Antibody Fv substitutions against a DUF721 domain-containing protein

Target, a DUF721 domain-containing protein from the Parcubacteria group: MLMKDFDTLGAIIGRGNMKRGLGLQVEAAMVLEYCKELLVKEWPEEIAQQIRPVSVSNKILKLASKNSQLLAEMRFKETDLIEAINLKFGVEHINKIQFILI

Starting heavy and light variable domains, each numbered sequentially: VH: QVQLQESGPGLVKPSETLSLTCTVSGGLFFAAIFSWIRQPPGKGLEWIGYIDADGNTKYNPSLKSRVTISVDTSKKQFSLKLSSVTAADTAVYYCARSHSPDMGRGRVIWGQGTMVTVSS VL: QSALTQPASVSGSPGQSITISCTGTSSDIGDRSYVSWYQQHPGKAPKFMIYDNSRRASGVSNRFSGSKSGNTASLTISGLQAEDEADYYCSSTRSDGTTAFGGGTKLTVL

Computed backbone of the complex, before any changes:
């Protein structure tokens, strides 16, 4: 993996979003899809399906689940999730995850 | 939360291959970059190289001809092999994890290190 | 391989401020570089102190601050305490994707 390629997409999307406004919704959907990718890669499919990325707003990613124990376990991975997402999409794109019991 | 633990023989004979494993627990594995760094006694830190979960590597040019870093995603481990060792390869070996190939970006988590002595 | 250039040693008295420099070529440390700093007490693993040029790692005292200007990064320690006596290393990832460490600076608190 070239270092340029790893960081370039995040920087380009970030600059485009600031200049166009419209790209903010597309970027949010891309963040939610990447979060789903991380979940299915890092956890068994049965577990990953119980967590739903809901929204990104004001740098807050919301993750929802009916499983309160799973949400508690996910809190231990919050920092890594935030870092992985920010490096994919740009510095400090999100800074907090809210874990929502539904 | 994230823990890295180096393991392997503490003594290696000259001309043989140094082989170390780093076991990763906690955190994200597939979004991570895994590095090896070493420090000879009384000397500074030397970056050896990194690997990602897809097996892509980058090596220190001064060591590249003797270094292989590999990853085992099923065991959540990555390893270092350094061939044709001499006394100059005696060092504490550290593994580290980041979420960027640029170690200055974001958090970097280090293992505690393991001493490897090259001696007959 | 080239290490980033740091002074071999610096010293200060308790309560004083000191600065440790870290200099490289433009390909070692440039406008788009991210420099990190490590503290290492004897016999211990390096402790991650500063990243993103100036951001403190979790649990690191605000007495530690980092900056970068041109091809030089700086670590400043204010209000020196005896526990700050250690070796300090800078690190930068070069434009070719390889990572360099500085040669290290021994800080003595007198």
């Amino acid at each position: 993996m070239l270092m340029k390629d790893f960081d370039t997409l995040g920087a380009i999307i970030g600059r485009g979003n600031m200049k166009r406004g419209l790209g903010l919704q597309v970027e949010a959907a891309m963040v939610l899809e990447y979060c789903k990718e991380l979940l299915v890669k890092e956890w068994p499919e049965e577990i990953a399906q119980q967590i739903r990325p809901v929204s990104v707003s004001n740098k807050i990613l919301k993750l929802a689940s009916k499983n309160s124990q799973l949400l508690a376990e996910m809190r231990f991975k919050e920092t890594d999730l935030i870092e992985a997402i920010n490096l994919k999409f740009g510095v400090e794109h999100i800074n907090k995850i809210q874990f929502i019991l539904i | 939360q994230v823990q890295l633990q180096e393991s392997g023989p503490g003594l290696v004979k000259p001309s043989e291959t140094l082989s170390l494993t780093c076991t990763v627990s906690g955190g994200l594995f597939f979004a991570a970059i895994f590095s090896w760094i070493r420090q000879p006694p009384g000397k500074g830190l030397e970056w050896i190289g990194y690997i990602d979960a897809d097996g892509n590597t980058k090596y220190n040019p001064s060591l590249k001809s003797r270094v292989t870093i590999s990853v085992d995603t099923s065991k959540k481990q990555f390893s270092l092999k350094l061939s044709s060792v001499t006394a100059a390869d005696t060092a504490v070996y550290y593994c580290a994890r980041s979420h960027s190939p640029d170690m200055g970006r974001g958090r970097v988590i280090w293992g505690q290190g393991t001493m490897v002595t090259v001696s007959s | 391989q080239s290490a980033l250039t740091q002074p071999a040693s610096v010293s200060g008295s308790p309560g004083q401020s000191i600065t440790i420099s870290c200099t490289g070529t433009s390909s070692d440390i440039g406008d788009r570089s991210y420099v990190s700093w490590y503290q290492q007490h004897p016999g211990k693993a390096p402790k991650f102190m500063i990243y993103d040029n100036s951001r403190r790692a979790s649990g690191v005292s605000n007495r530690f601050s980092g900056s970068k200007s041109g091809n030089t990064a700086s670590l400043t320690i204010s209000g020196l305490q005896a526990e700050d006596e250690a070796d300090y290393y800078c690190s930068s990832t070069r434009s070719d994707g390889t990572t360099a460490f500085g040669g290290g600076t021994k800080l003595t608190v007198l």

All structures and binding outcomes below are computational predictions, and none has been measured.

Variant 1. In CDR-H3, heavy His99 was changed to Phe and heavy Arg107 to Leu. His99 had packed against target Asp80 and hydrogen-bonded to Glu83, while Arg107 had formed salt bridges with both and lay against target Thr79 and Glu83. Predicted affinity rose, and this variant became the current lead. Phe99 rested on target Asp80 and Glu83. Leu107 gave up the salt bridges but kept the packing and a backbone hydrogen bond to Glu83, and heavy Gln1 gained a hydrogen bond to target Thr79. The larger ring may have covered the helix surface better, although the two substitutions could not be separated.

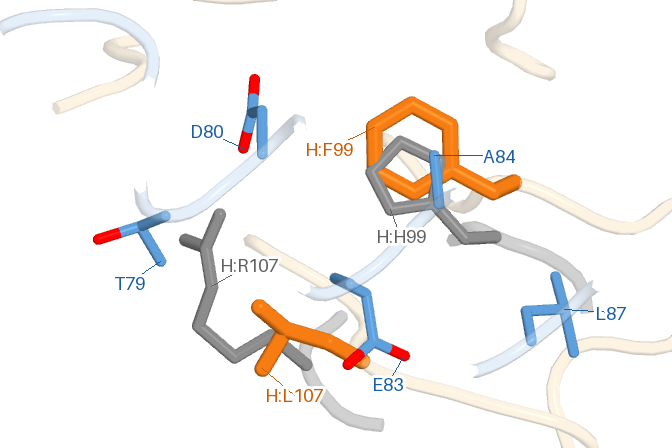
Heavy His99 to Phe and Arg107 to Leu near target Asp80 and Glu83, with old side chains in gray, new ones in orange and target residues in blue. These views use one predicted model apiece and draw its polar contacts as dashes; the text follows the consensus of the predictions, so the two can differ.

Variant 2. Heavy Leu28 to Pro was combined with heavy Phe30 to Tyr in CDR-H1. Leu28 had nestled among target Glu42, Lys77, Asp80 and Leu81, its backbone bonded to Asp80. Phe30 had packed on target Lys41 and Glu42, with a backbone hydrogen bond to Glu42. Predicted binding was much weaker than for the current lead, and no reliable pose emerged. Proline lacks a backbone NH and restricts loop shape, so it plausibly disrupted this close fit, though the tyrosine may have contributed.

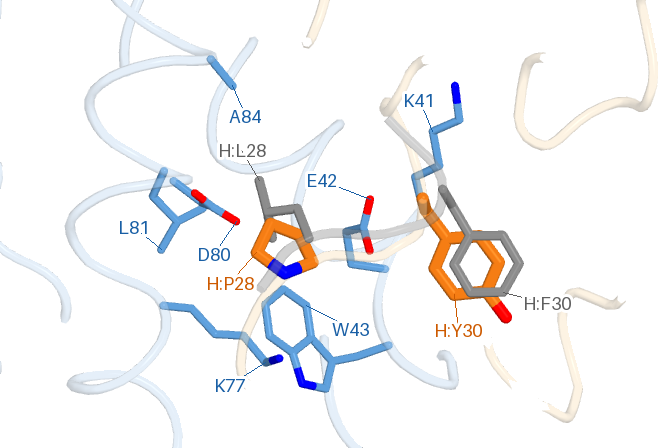
Heavy Leu28 to Pro and Phe30 to Tyr, overlaid on the earlier pose near target Lys41, Glu42, Asp80 and Leu81.

Variant 3. This variant changed heavy Phe99 to Asn and heavy Ser100 to Ile. The ring had covered target Asp80 and Glu83, whereas the serine only grazed target Leu87. The pair was computed to be strongly unfavorable, leaving the position of the Fv uncertain. Asparagine offers much less packing surface than phenylalanine, and the branched isoleucine could also have altered CDR-H3.

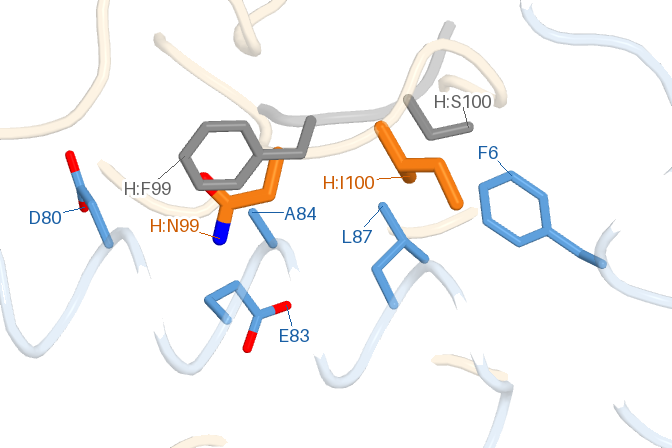
Heavy Phe99 to Asn and Ser100 to Ile, overlaid on the earlier pose beside target Asp80, Glu83 and Leu87.

Variant 4. Heavy Gly27, whose backbone hydrogen-bonded to target Lys77, became Arg, and heavy Phe30, lying against target Lys41 and Glu42, became Leu. The modelled interaction got far weaker, and the complex could not be placed with confidence. Arginine may have crowded the loop or brought positive charge too near Lys77, but the effect of the leucine was not isolated.

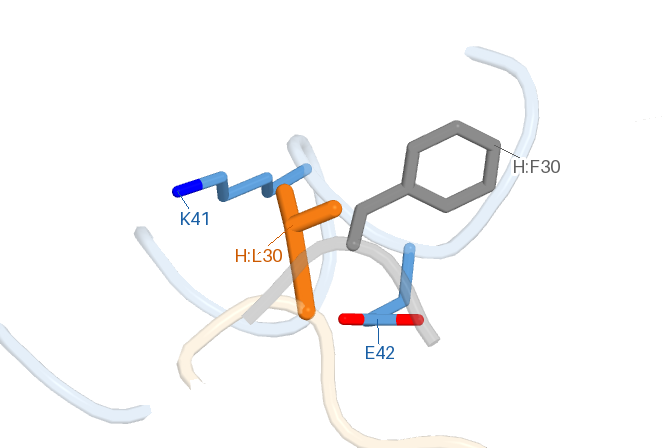
Heavy Phe30 to Leu, superimposed on the earlier pose with target Lys41 and Glu42.

Variant 5. The substitutions were heavy Phe99 to Glu and heavy Arg105 to Lys. In the current lead, Phe99 sat over target Asp80 and Glu83, and Arg105 packed on target Phe6 and Leu87. Predicted affinity fell sharply, with no dependable binding geometry. A carboxylate facing these acidic residues would be expected to repel them, and lysine may also have been a poor replacement for the flat guanidinium group.

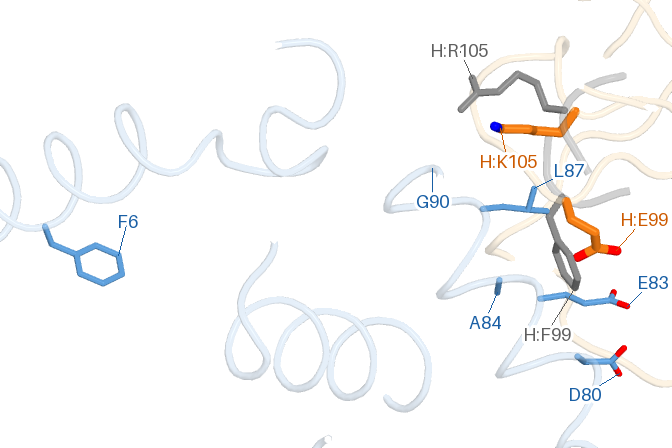
Heavy Phe99 to Glu and Arg105 to Lys, with target Phe6, Asp80, Glu83 and Leu87.

Variant 6. Heavy Phe99 to Thr was paired with heavy Arg105 to Lys, again replacing the residues that touched target Asp80 and Glu83, and target Phe6 and Leu87, respectively. This combination was predicted to be highly deleterious. Thr99 reached only Glu83 and Lys105 only Leu87, and heavy Gln1 lost its bond to target Thr79. Since neutral threonine also fared badly, charge repulsion was probably not the whole explanation for variant 5. Lost packing would fit both results, as would a cost from the shared lysine.

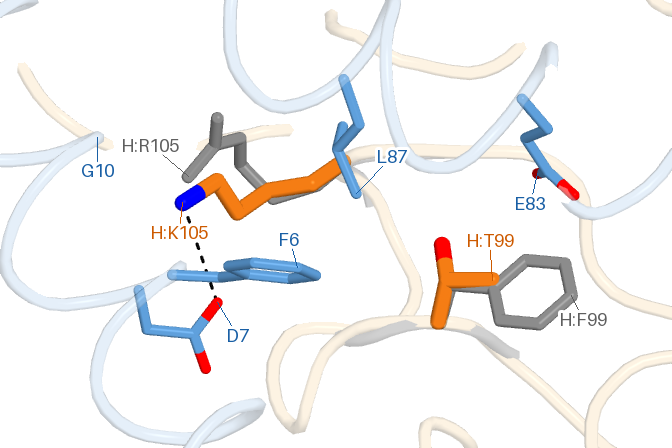
Heavy Phe99 to Thr and Arg105 to Lys near target Phe6, Glu83 and Leu87, with the earlier binder overlaid on the new pose.

Variant 7. Light Asp31, a CDR-L1 residue with no consistent target contact, was changed to Gly. The substitution was predicted to be neutral, and the current lead was retained. Glycine made no steady contact either, so the position probably lay too far from the interface to matter.

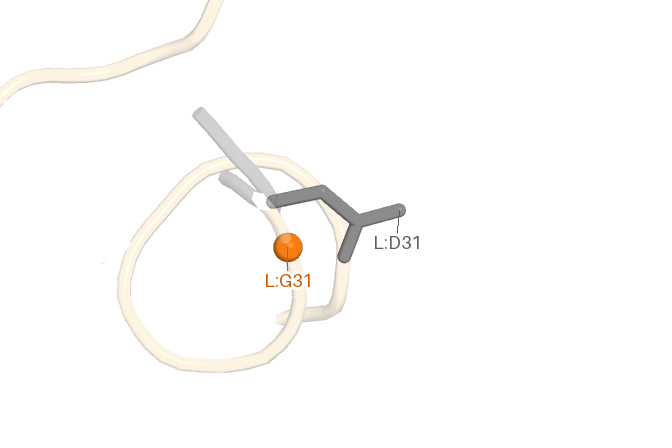
Light Asp31 to Gly, with no target residue near enough to be drawn.

Variant 8. Heavy Phe30 to Gly was made together with heavy Asp54 to Glu in CDR-H2. Phe30 had leaned on target Lys41 and Glu42, while Asp54 had no regular contact with the target. Predicted binding was stronger, and both substitutions were carried forward in the current lead. Gly30 kept the backbone hydrogen bond to Glu42, Glu54 still made no steady contact, and heavy Gln1 lost its bond to target Thr79. The ring was evidently dispensable. Glycine may have let the loop settle more comfortably, but the contacts did not explain the gain or show which change produced it.

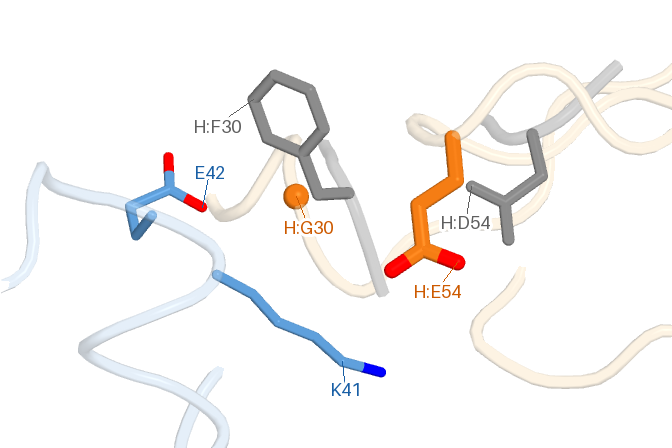
Heavy Phe30 to Gly and Asp54 to Glu, with target Lys41 and Glu42.

Variant 9. Heavy Arg105 and heavy Leu107 were both changed to Phe. Arg105 had rested on target Leu87, and Leu107 had packed against target Glu83 while bonding to it through the backbone. Predicted affinity fell steeply, and no trustworthy pose was obtained. The bulky nonpolar rings may have distorted CDR-H3 or suited the largely acidic surface poorly.

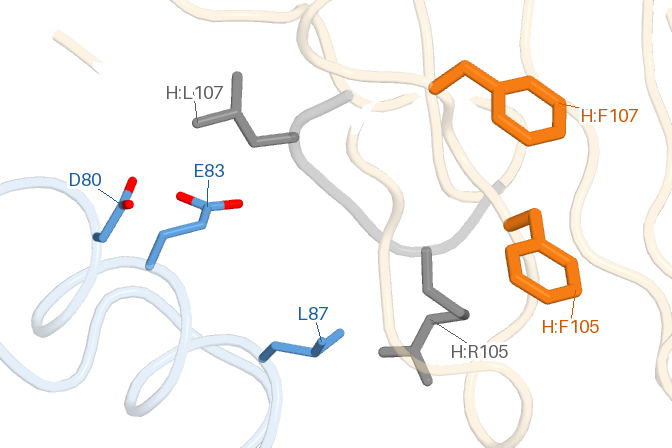
Heavy Arg105 to Phe and Leu107 to Phe, overlaid on the earlier pose near target Asp80, Glu83 and Leu87.

Variant 10. Heavy Gly27 to Arg was combined with heavy Leu28 to Asp. Gly27 had bonded through its backbone to target Lys77, and Leu28 had filled the space among target Glu42, Lys77, Asp80 and Leu81. The result was computed to be very unfavorable, with no well-defined docking position. Aspartate would have replaced hydrophobic packing with a negative charge near Glu42 and Asp80. Arg27, shared with variant 4, was also a possible cause.

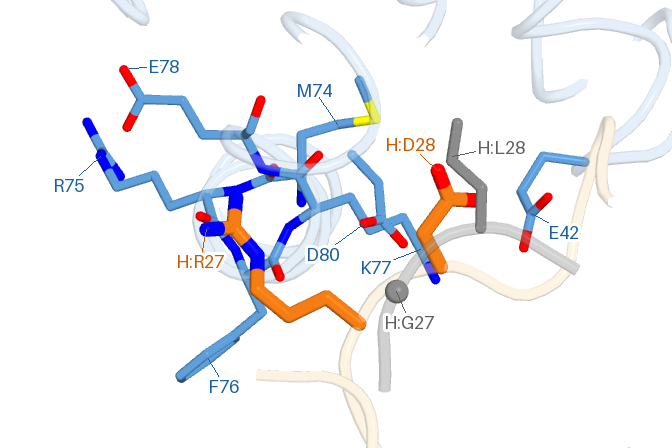
Heavy Gly27 to Arg and Leu28 to Asp, superimposed on the earlier pose with target Glu42, Lys77 and Asp80.

Variant 11. Heavy Leu107, which packed on target Glu83 and made a backbone hydrogen bond to it, was returned to Arg. The modelled interaction got stronger, making this variant the current lead. The pose shifted, and Arg107 made the same kinds of contact as the leucine, without recovering the salt bridges of the starting design. A polar side chain able to carry positive charge may simply have suited the acidic surroundings better. The result also suggested that Phe99 had supplied the gain in variant 1.

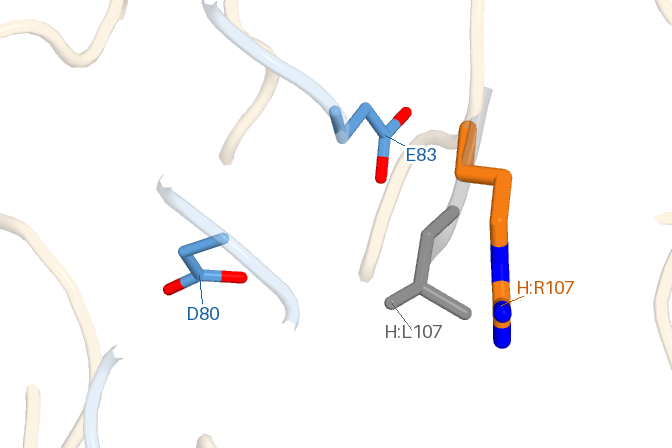
Heavy Leu107 to Arg beside target Asp80 and Glu83.

Variant 12. This variant changed heavy Arg97 to His and heavy Arg105 to Asn. Arg97 had formed a salt bridge with target Asp80, and Arg105 had packed on target Leu87 and hydrogen-bonded to its backbone. Predicted binding was far weaker than for the current lead. In a shifted pose, His97 made no steady contact, Asn105 just brushed Leu87, and heavy Leu28 lost its backbone bond to Asp80. A new salt bridge between heavy Glu54 and target Lys41 did not compensate. The shorter side chains probably could not reach the arginines' partners effectively.

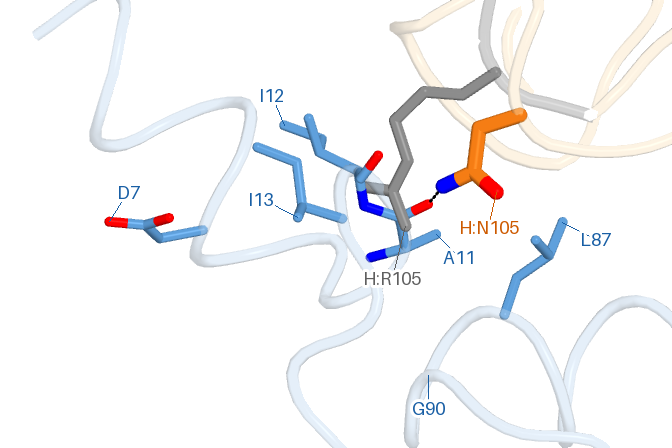
Heavy Arg105 to Asn near target Ala11, Leu87 and Gly90.

Variant 13. Heavy Gly30, which contacted the target through a backbone hydrogen bond to Glu42, was changed to Asp. This single substitution was predicted to be strongly deleterious. Asp30 kept that bond and packed on target Lys41, but its carboxylate lay close to that of Glu42, and the pose moved. Repulsion between like charges was the likely cause, since uncharged phenylalanine had been accommodated here earlier.

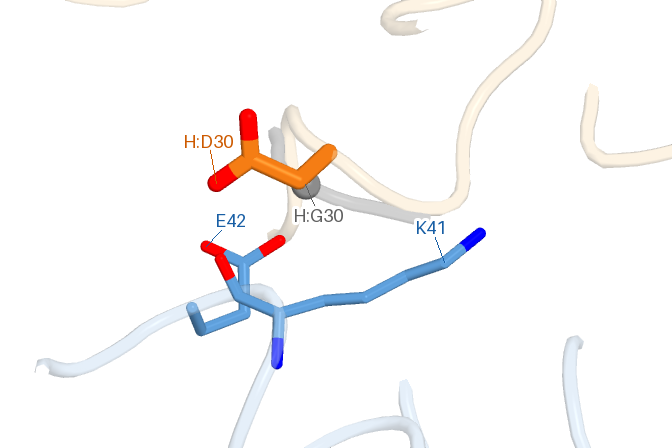
Heavy Gly30 to Asp next to target Lys41 and Glu42.

Variant 14. Heavy Ala31 to Ser was paired with heavy Arg107 to His. Ala31 had lightly touched target Leu38 and Lys41, and Arg107 had packing and a backbone bond with target Glu83. Predicted affinity was essentially unchanged, so neither substitution was kept. Ser31 remained peripheral, now also grazing target Glu42, while His107 preserved the arginine's contacts and added a side-chain hydrogen bond to Glu83. Histidine thus appeared able to stand in at position 107, unless the two changes offset each other.

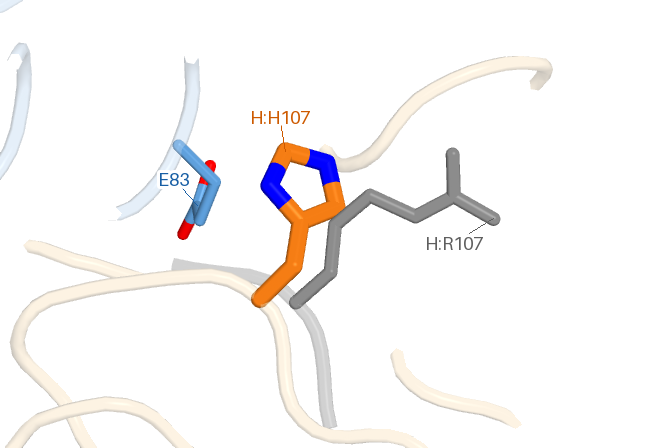
Heavy Arg107 to His with target Glu83.

Variant 15. Heavy Arg97, the salt-bridge partner of target Asp80, was changed to Gln. Predicted affinity fell by a wide margin, and the current lead stayed in place. Gln97 still hydrogen-bonded to Asp80, but a neutral amide was apparently no substitute for the charged pair. This suggested that losing Arg97 could also account for much of the decline in variant 12.

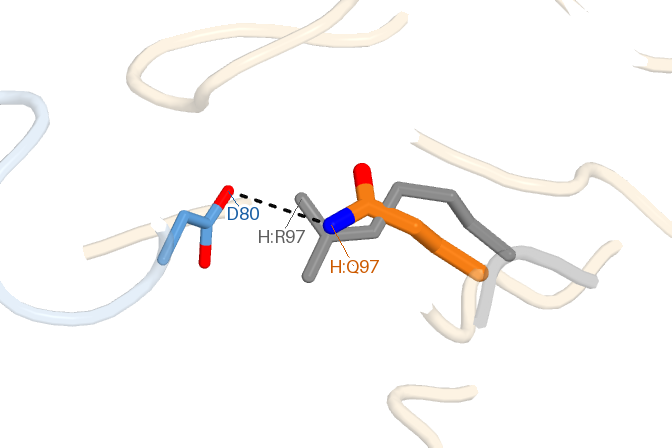
Heavy Arg97 to Gln with target Asp80.

The best design overall was variant 11, which had a confidently modelled interface and far stronger predicted binding than the start. It carried heavy Phe30 to Gly, Asp54 to Glu and His99 to Phe, with Arg107 restored and the light chain unchanged.

Final sequences: VH: QVQLQESGPGLVKPSETLSLTCTVSGGLFGAAIFSWIRQPPGKGLEWIGYIDAEGNTKYNPSLKSRVTISVDTSKKQFSLKLSSVTAADTAVYYCARSFSPDMGRGRVIWGQGTMVTVSS VL: QSALTQPASVSGSPGQSITISCTGTSSDIGDRSYVSWYQQHPGKAPKFMIYDNSRRASGVSNRFSGSKSGNTASLTISGLQAEDEADYYCSSTRSDGTTAFGGGTKLTVL

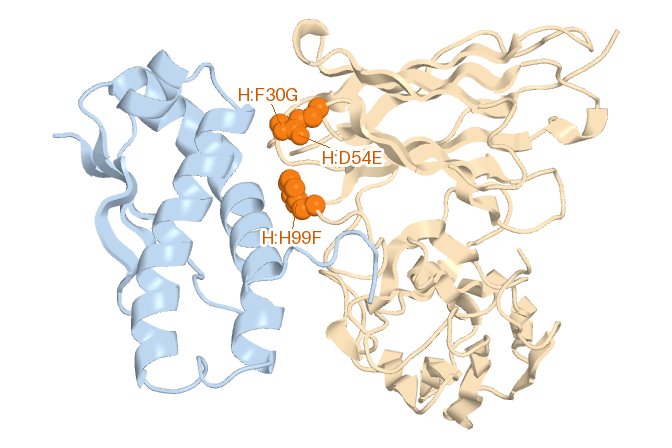
The final complex, with the target in pale blue, the binder in pale orange and side chains that differ from the start as orange spheres.

The predictions favored a binder that gripped the target's helical surface with CDR-H1 and CDR-H3. The clearest requirement was a positive charge at heavy 97, supplied by arginine, to pair with target Asp80. Heavy 99 did best with an aromatic ring over target Asp80, Glu83 and Ala84. Arginine or histidine suited heavy 107 beside target Glu83, and arginine was favored at heavy 105 against target Leu87, although it was only ever replaced alongside another residue.

In CDR-H1, the models favored backbone hydrogen bonds from heavy 27 to 30 to target Lys77, Asp80 and Glu42, with glycine at 27 and 30 and a hydrophobic leucine at 28 reaching target Leu81. They argued most directly against an acid at heavy 30 or a neutral replacement for heavy Arg97. Paired substitutions also cautioned against arginine at heavy 27, proline or aspartate at heavy 28, and small polar or acidic side chains at heavy 99.